Residue swaps in a minibinder against a bacterial PilZ domain-containing protein

Target, a bacterial PilZ domain-containing protein: MKEKGKATAGYDKNKIIRQVFRLPIDERDNVSIKINGASYDVINIGTNGVGLLIDSDVPFSVDQPLPSIELHLDKDLLKLKGRVVHVSPREFQLICGIEFITPSKKDAEKIMQFLRRHRESLFGEI

Starting minibinder: SEEEERKEARRVALALFDILLELEVKEIVGEGDSDEIERKKEMIYDALASGDLEDMKEALEILQQ

Co-folded model of the target and the binder:
């Protein structure tokens, strides 16, 4: 986090924009997601959300509510609610950021345990 | 040795990462002091971004008190 004086007068504590850890996901990680019955590619996951790589014609919009998210993490299936917080272009596709809305403690802990099981990928082979 | 220092740095980084995840869960479920959680998370991010063993060990020591 920046120093308070350098965060400027515009720093808004009610809008907590945290640099939340996001684990990069590849095909070896056992992760899948369905949103309103459609499957999408997960490219990263953190405790409060996921990043997706989606086709340019998928109609996700910033602030769009997502009432039915099914997230599969290894053996766990989580049913979550979320909101689209970011959509940006990347070559011929879009990167879509999703924030989970009020996940239960049980679900948050399942995500944490998944991240702990898979965190080795952050440090590479030693 | 350099190999032993690299193994120690990895061990310390992983420990910091586990604390970060626990802090994030506390934040999500609304447990604990939110200002203290944010300060601790920033300390962890700064230490990990440095990649310096001494900085990371200092952060870990503080966070384990």
């Amino acid at each position: 986090m920046k120093e308070k004086g350098k965060a400027t007068a515009g720093y808004d504590k009610n809008k907590i924009i945290r640099q939340v850890f996001r684990l990069p996901i590849d095909e070896r990680d056992n992760v899948s997601i369905k949103i309103n019955g459609a499957s999408y590619d997960v490219i990263n996951i953190g405790t409060n959300g996921v990043g997706l790589l989606i086709d340019s014609d998928v109609p996700f919009s910033v602030d769009q509510p997502l009432p039915s998210i099914e997230l599969h993490l290894d053996k766990d299936l989580l049913k979550l609610k979320g909101r689209v917080v970011h959509v940006s272009p990347r070559e011929f596709q879009l990167i879509c950021g999703i924030e989970f809305i009020t996940p239960s403690k049980k679900d948050a802990e399942k995500i944490m345990q998944f991240l702990r099981r898979h965190r080795e990928s952050l440090f590479g082979e030693i | 040795s350099e190999e032993e220092e690299r193994k120690e740095a990895r061990r310390v980084a992983l420990a910091l990462f586990d604390i970060l995840l626990e802090l994030e869960v506390k934040e999500i479920v609304g447990e604990g002091d939110s200002d203290e959680i944010e300060r601790k998370k920033e300390m962890i991010y700064d230490a990990l971004a440095s990649g310096d063993l001494e900085d990371m060990k200092e952060a870990l020591e503080i966070l384990q008190q």

Binding was never measured; every structure and outcome below was a computed prediction.

Step 1. The L20V/E24R swaps sharply reduced predicted affinity relative to the starting design, the first template. On binder helix 1, E24 had hydrogen-bonded to target T47 and the backbone of target F21. The arginine only packed against those residues, and the pose shifted. The new valine also contacted F21, which L20 had merely grazed. Losing the hydrogen bonds may have mattered, but neither swap was tested alone.

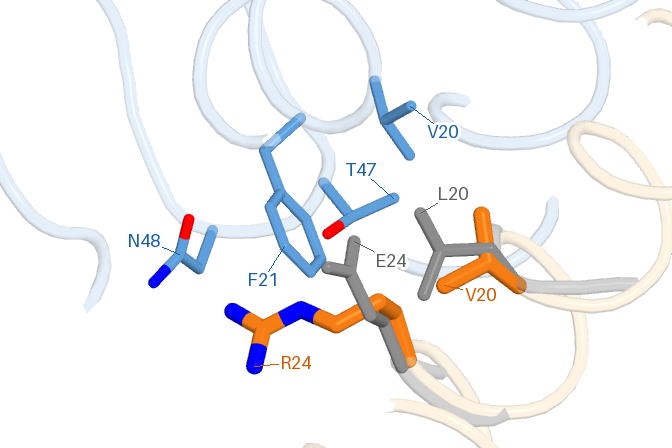
L20V/E24R near target V20, F21, T47 and N48, with old side chains gray, new ones orange and target residues blue. Each close-up shows one of several predicted models, with close polar atoms joined by dashes; some don't hold up in repeat predictions, and the text doesn't count them.

Step 2. The D18E/L20V variant was predicted to bind much worse. The longer glutamate kept the salt bridges from binder helix 1 to target R116 and R119 but stopped packing against R116. The valine again met target F21, while binder L21 and V25 lost contact with target M112 and A108, respectively. Conserving charge was apparently not enough, although L20V, shared with step 1, could have been responsible.

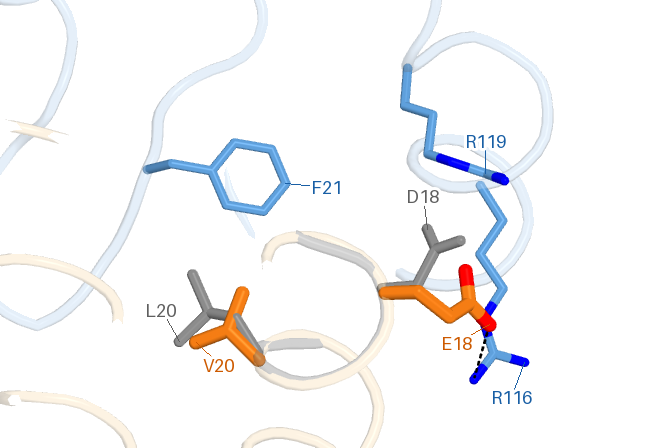
D18E/L20V beside target F21, R116 and R119.

Step 3. The computed affinity conferred by L21F/E27N trailed far behind the template's. Binder L21 had rested against M112 and L115 on a target helix, whereas E27 had no consistent partner. The variant could not be placed reliably, so the idea that an aromatic ring fitted poorly in the leucine's site remained an inference.

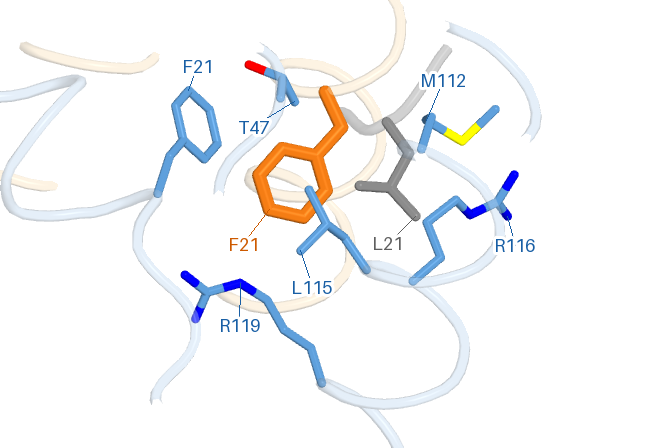
L21F among target F21, T47, M112, L115, R116 and R119.

Step 4. With R10Q/L21N, the modelled association deteriorated badly. Binder R10, on helix 1, had formed a salt bridge with target E120 and lain against target F123. No dependable binding geometry emerged. Glutamine removed the charge, and asparagine brought a polar amide to a hydrophobic site; either could have been costly.

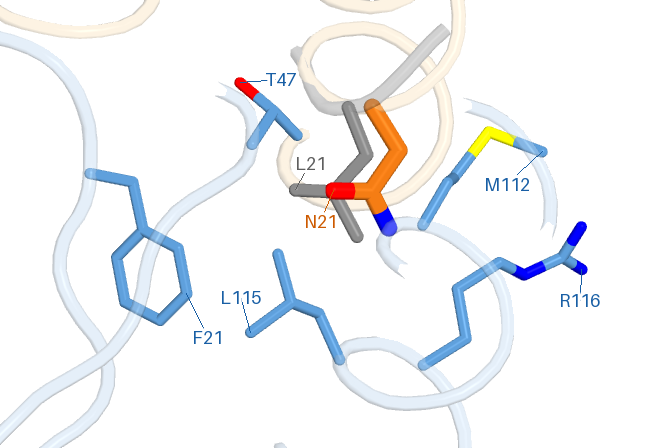
L21N overlaid on the earlier pose, near target T47, M112 and L115.

Step 5. The D18R/Y45M swaps greatly lowered predicted affinity. Y45, on binder helix 2, had hydrogen-bonded to the backbone of target Q19, which methionine could not do in the same way. Arginine at binder position 18 would have faced target R116 and R119, making repulsion plausible, but the variant's placement was too uncertain to confirm it.

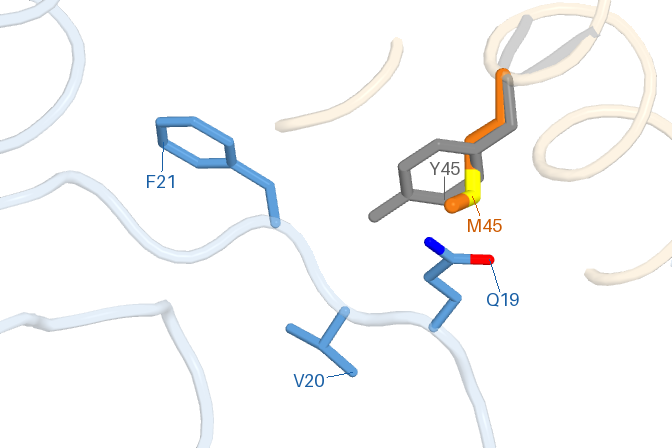
Y45M overlaid on the earlier pose, near target Q19, V20 and F21.

Step 6. The L14D variant was expected to bind far worse. L14, on binder helix 1, had packed against target R119 and F123. Aspartate gained a salt bridge to R119 but lost F123, suggesting that hydrophobic cover for that ring was worth more here than an extra charge pair.

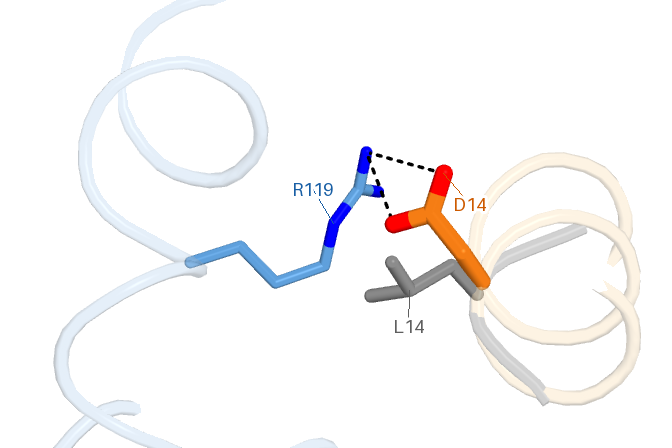
L14D beside target R119.

Step 7. The predicted affinity conferred by L20K/Y45L exceeded the template's. Binder K20 hydrogen-bonded to the backbone of target Q19, as Y45 had before, and binder L45 packed against target I17. Binder E24 lost its bond to the target F21 backbone. The pair may have worked by dividing polar and hydrophobic roles between the two helices, and it became the template.

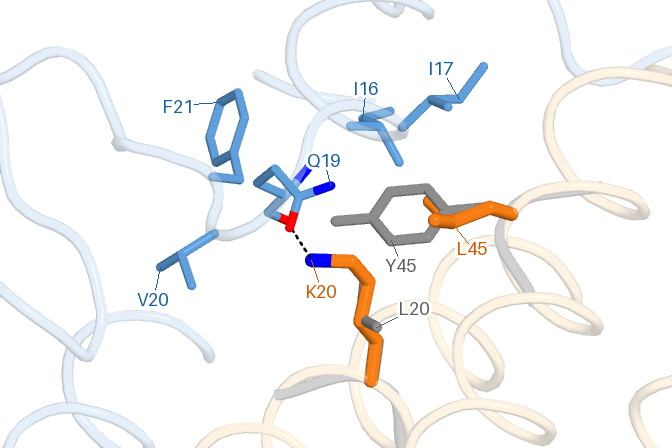
L20K/Y45L near target I16, I17, Q19, V20 and F21.

Step 8. With L45M, the modelled association improved. The methionine retained the leucine's contact with target I17 and also reached target R18, probably because its longer, flexible side chain followed this surface more closely. This cast further suspicion on D18R in step 5. M45 was carried forward.

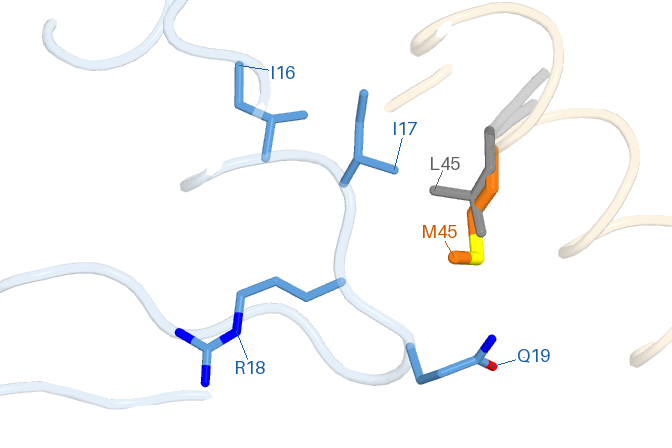
L45M beside target I16, I17, R18 and Q19.

Step 9. The A9F/M56I swaps reduced predicted affinity. Neither position, on binder helices 1 and 3, made a lasting target contact before or after. The pose moved, separating binder F17 from target F123 and binder I28 from target N48. The contacts did not explain why.

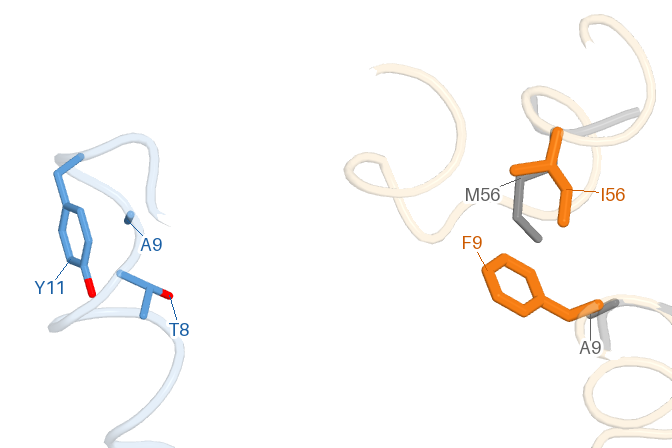
A9F/M56I, with target T8, A9 and Y11.

Step 10. The A9Q/D18S variant was computed to bind much worse. Binder Q9 only brushed target residues 9 to 11. Binder S18 hydrogen-bonded to target R116 but lacked the aspartate's salt bridges to R116 and R119. A neutral hydroxyl was probably a poor substitute beside these arginines, though the swaps were not separated.

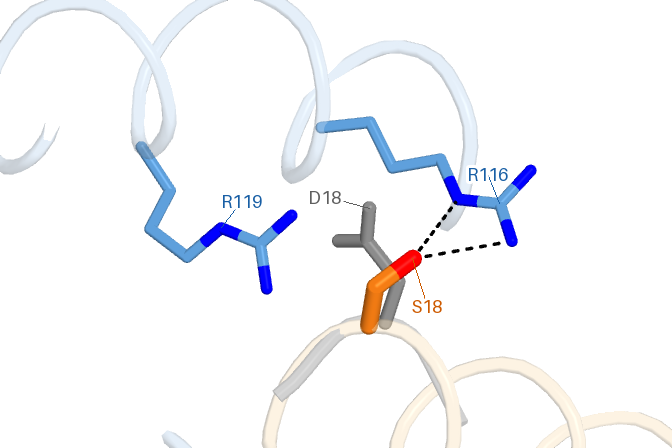
D18S beside target R116 and R119.

Step 11. The expected affinity conferred by L21V fell short of the template's. The valine touched target T47, M112 and R116 but gave up L115, which binder F17 now contacted. Together with steps 3 and 4, this suggested that the site preferred leucine's particular reach and shape.

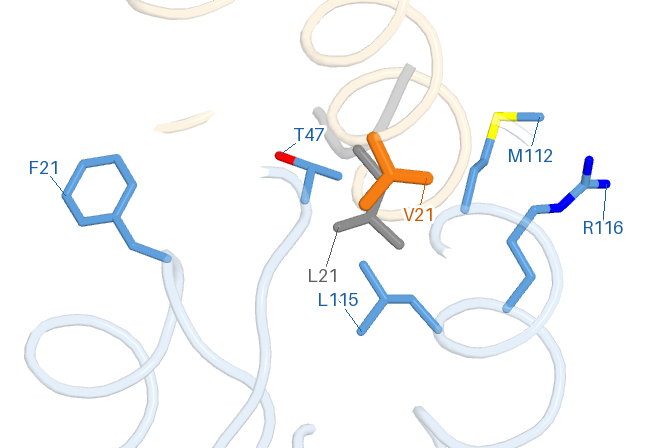
L21V among target F21, T47, M112, L115 and R116.

Step 12. With E24F/E31A, the predicted association weakened greatly. Binder F24 packed against target T47, A108 and I111 but could not keep the glutamate's hydrogen bond to T47. In the binder loop, A31 lost the salt bridge to target K105. The pose shifted, and binder V25 and I28 shed contacts. The added hydrophobic surface apparently did not repay these losses.

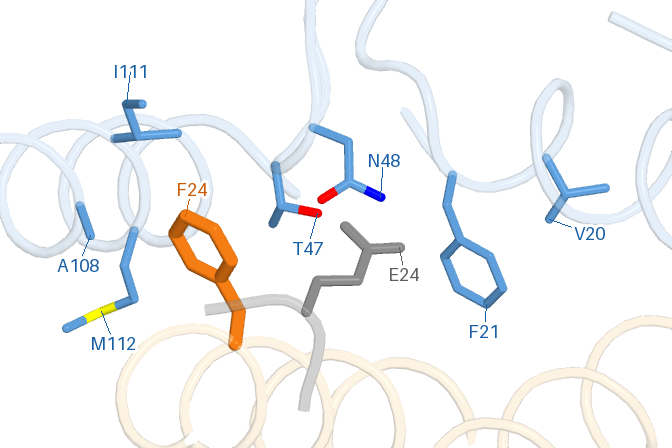
E24F near target T47, A108, I111 and M112.

Step 13. The E24A/A49M swaps cut predicted affinity severely. Alanine removed the carboxylate that had bonded to target T47, and methionine added bulk on binder helix 2 where A49 had skimmed target K13 and I17. The model found no trustworthy arrangement, leaving both lost bonding and crowding as possible causes.

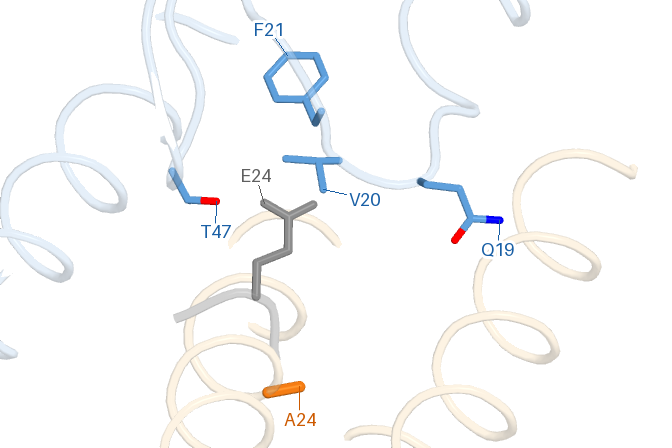
E24A overlaid on the earlier pose, near target Q19, V20, F21 and T47.

Step 14. The E5R/F17Y variant was predicted to bind better. Position 5, early in binder helix 1, had no regular partner in either form. F17 had packed against target I16, F21, R119 and F123; in a shifted pose, Y17 kept R119 and F123 and exchanged the others for V20 and L122. Binder R10 and K20 gained hydrogen bonds to the backbones of target E120 and V20, respectively. This reseating may have explained the gain, which could not be assigned to either swap alone. Both entered the template.

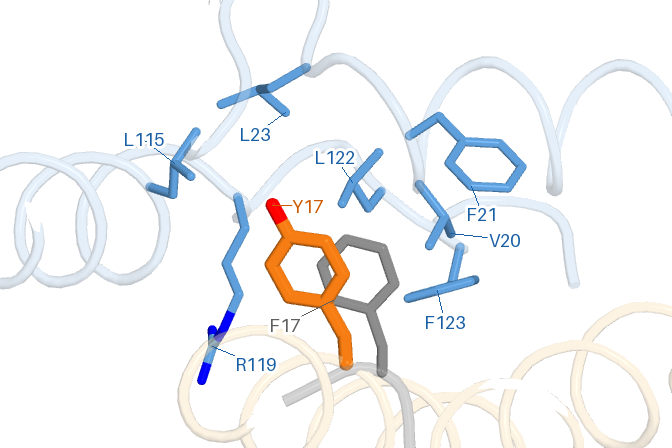
F17Y among target V20, F21, R119, L122 and F123.

Step 15. The computed affinity conferred by A9Q/I28Y trailed the template's. Binder Q9 packed against target I126, which alanine had hardly reached. Late in binder helix 1, Y28 kept the isoleucine's contacts with target T47 and P103 and added packing and a hydrogen bond to the backbone of target N48. These added contacts left the decline unexplained.

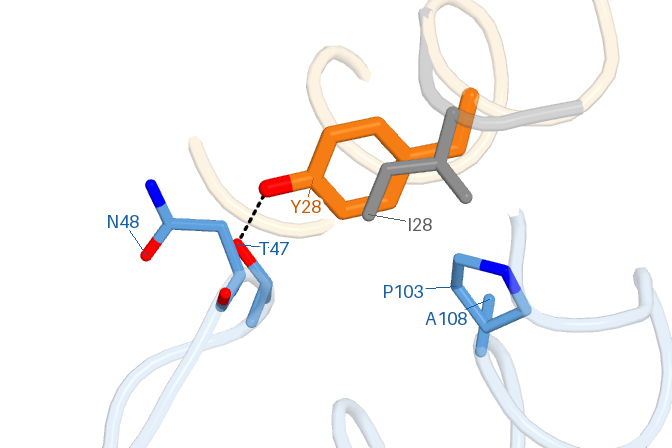
I28Y near target T47, N48, P103 and A108.

Step 16. With E22P/L48V, the modelled association deteriorated markedly. Binder P22 still touched target M112, but proline tends to disrupt a helix. On binder helix 2, L48 had packed against target V20 and F123 and bonded through its backbone to target Y11; the valine met F21 instead. The pose changed, and binder Y17 and K20 lost interactions with target V20. Helix strain or the shorter side chain could have contributed.

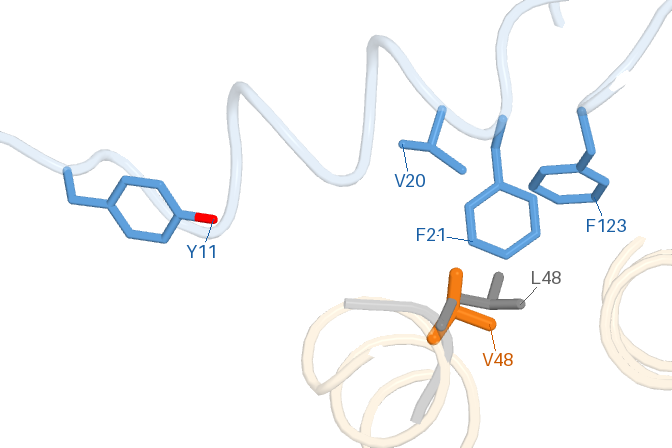
L48V near target Y11, V20, F21 and F123.

Step 17. The M45Y/L48F swaps lowered predicted affinity. Binder M45 had by then covered target I17, V20 and F21, but tyrosine kept only I17. Binder F48 contacted target F21 and F123, losing V20 and the backbone bond to Y11. As in step 16, the pose shifted and binder Y17 left target V20, suggesting that the template's aliphatic side chains fitted better around that residue.

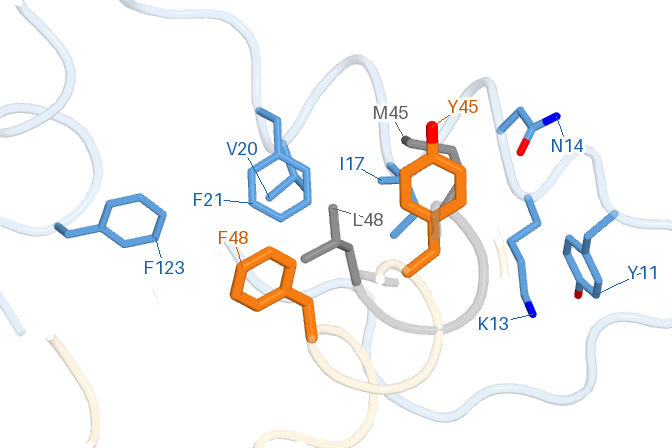
M45Y/L48F near target Y11, I17, V20, F21 and F123.

Step 18. The V25A/S50T variant was expected to bind far worse. V25, on binder helix 1, had packed against target A108 and M112, while S50, on helix 2, had only grazed target Y11. No convincing complex was obtained. Alanine may have left a hydrophobic gap, although S50T could not be excluded as a cause.

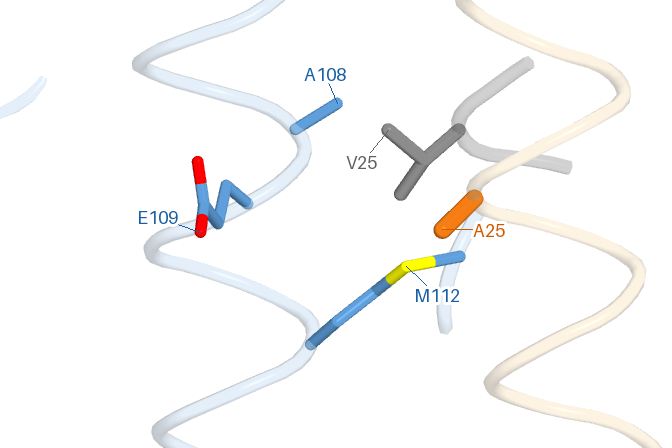
V25A beside target A108, E109 and M112.

Step 19. The predicted affinity conferred by A15Q/D35E roughly equalled the template's. These positions, on binder helices 1 and 2, had no sustained target contact before or after, consistent with their tolerance of the swaps. Binder R10 gained a hydrogen bond to the target L122 backbone, but the template was retained.

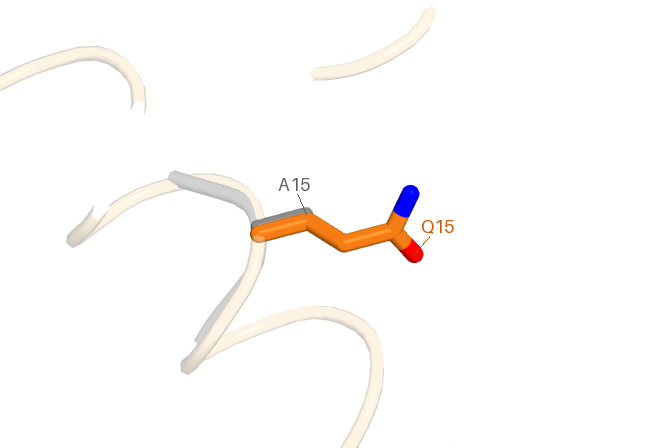
A15Q, with no target residue close enough to be drawn.

The best design came from step 14 and carried E5R/F17Y/L20K/Y45M relative to the start. It was predicted to bind far better than the starting design, with a confidently modelled interface.

Final minibinder: SEEERRKEARRVALALYDIKLELEVKEIVGEGDSDEIERKKEMIMDALASGDLEDMKEALEILQQ

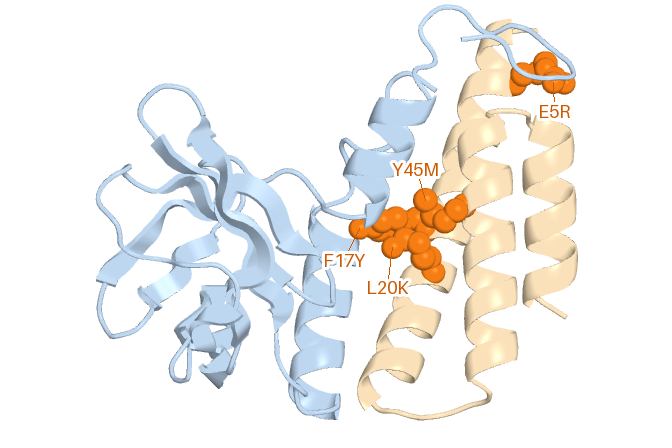
The final complex, with the target pale blue, the binder pale orange and side chains differing from the start as orange spheres.

For this target, the predictions favored a hydrophobic face along binder helix 1: L14 against target R119 and F123, L21 against M112 and L115, V25 against A108 and M112, and I28 against T47 and P103. Binder Y17, K20, M45 and L48 gathered around target V20, providing an aromatic ring, a long hydrogen-bond donor and aliphatic packing.

The favored designs also kept polar partners: binder D18 for target R116 and R119, E24 for T47, E31 for K105, and R10 for the E120 backbone. Single swaps gave the clearest evidence, supporting leucine at binder positions 14 and 21 and methionine over leucine at 45; the other preferences rested on paired swaps and contacts. The predictions argued against trading packing for charge at binder position 14, replacing D18 or E24, shrinking L21, V25 or L48, putting proline in helix 1, and installing aromatic rings at 21, 28 or 48.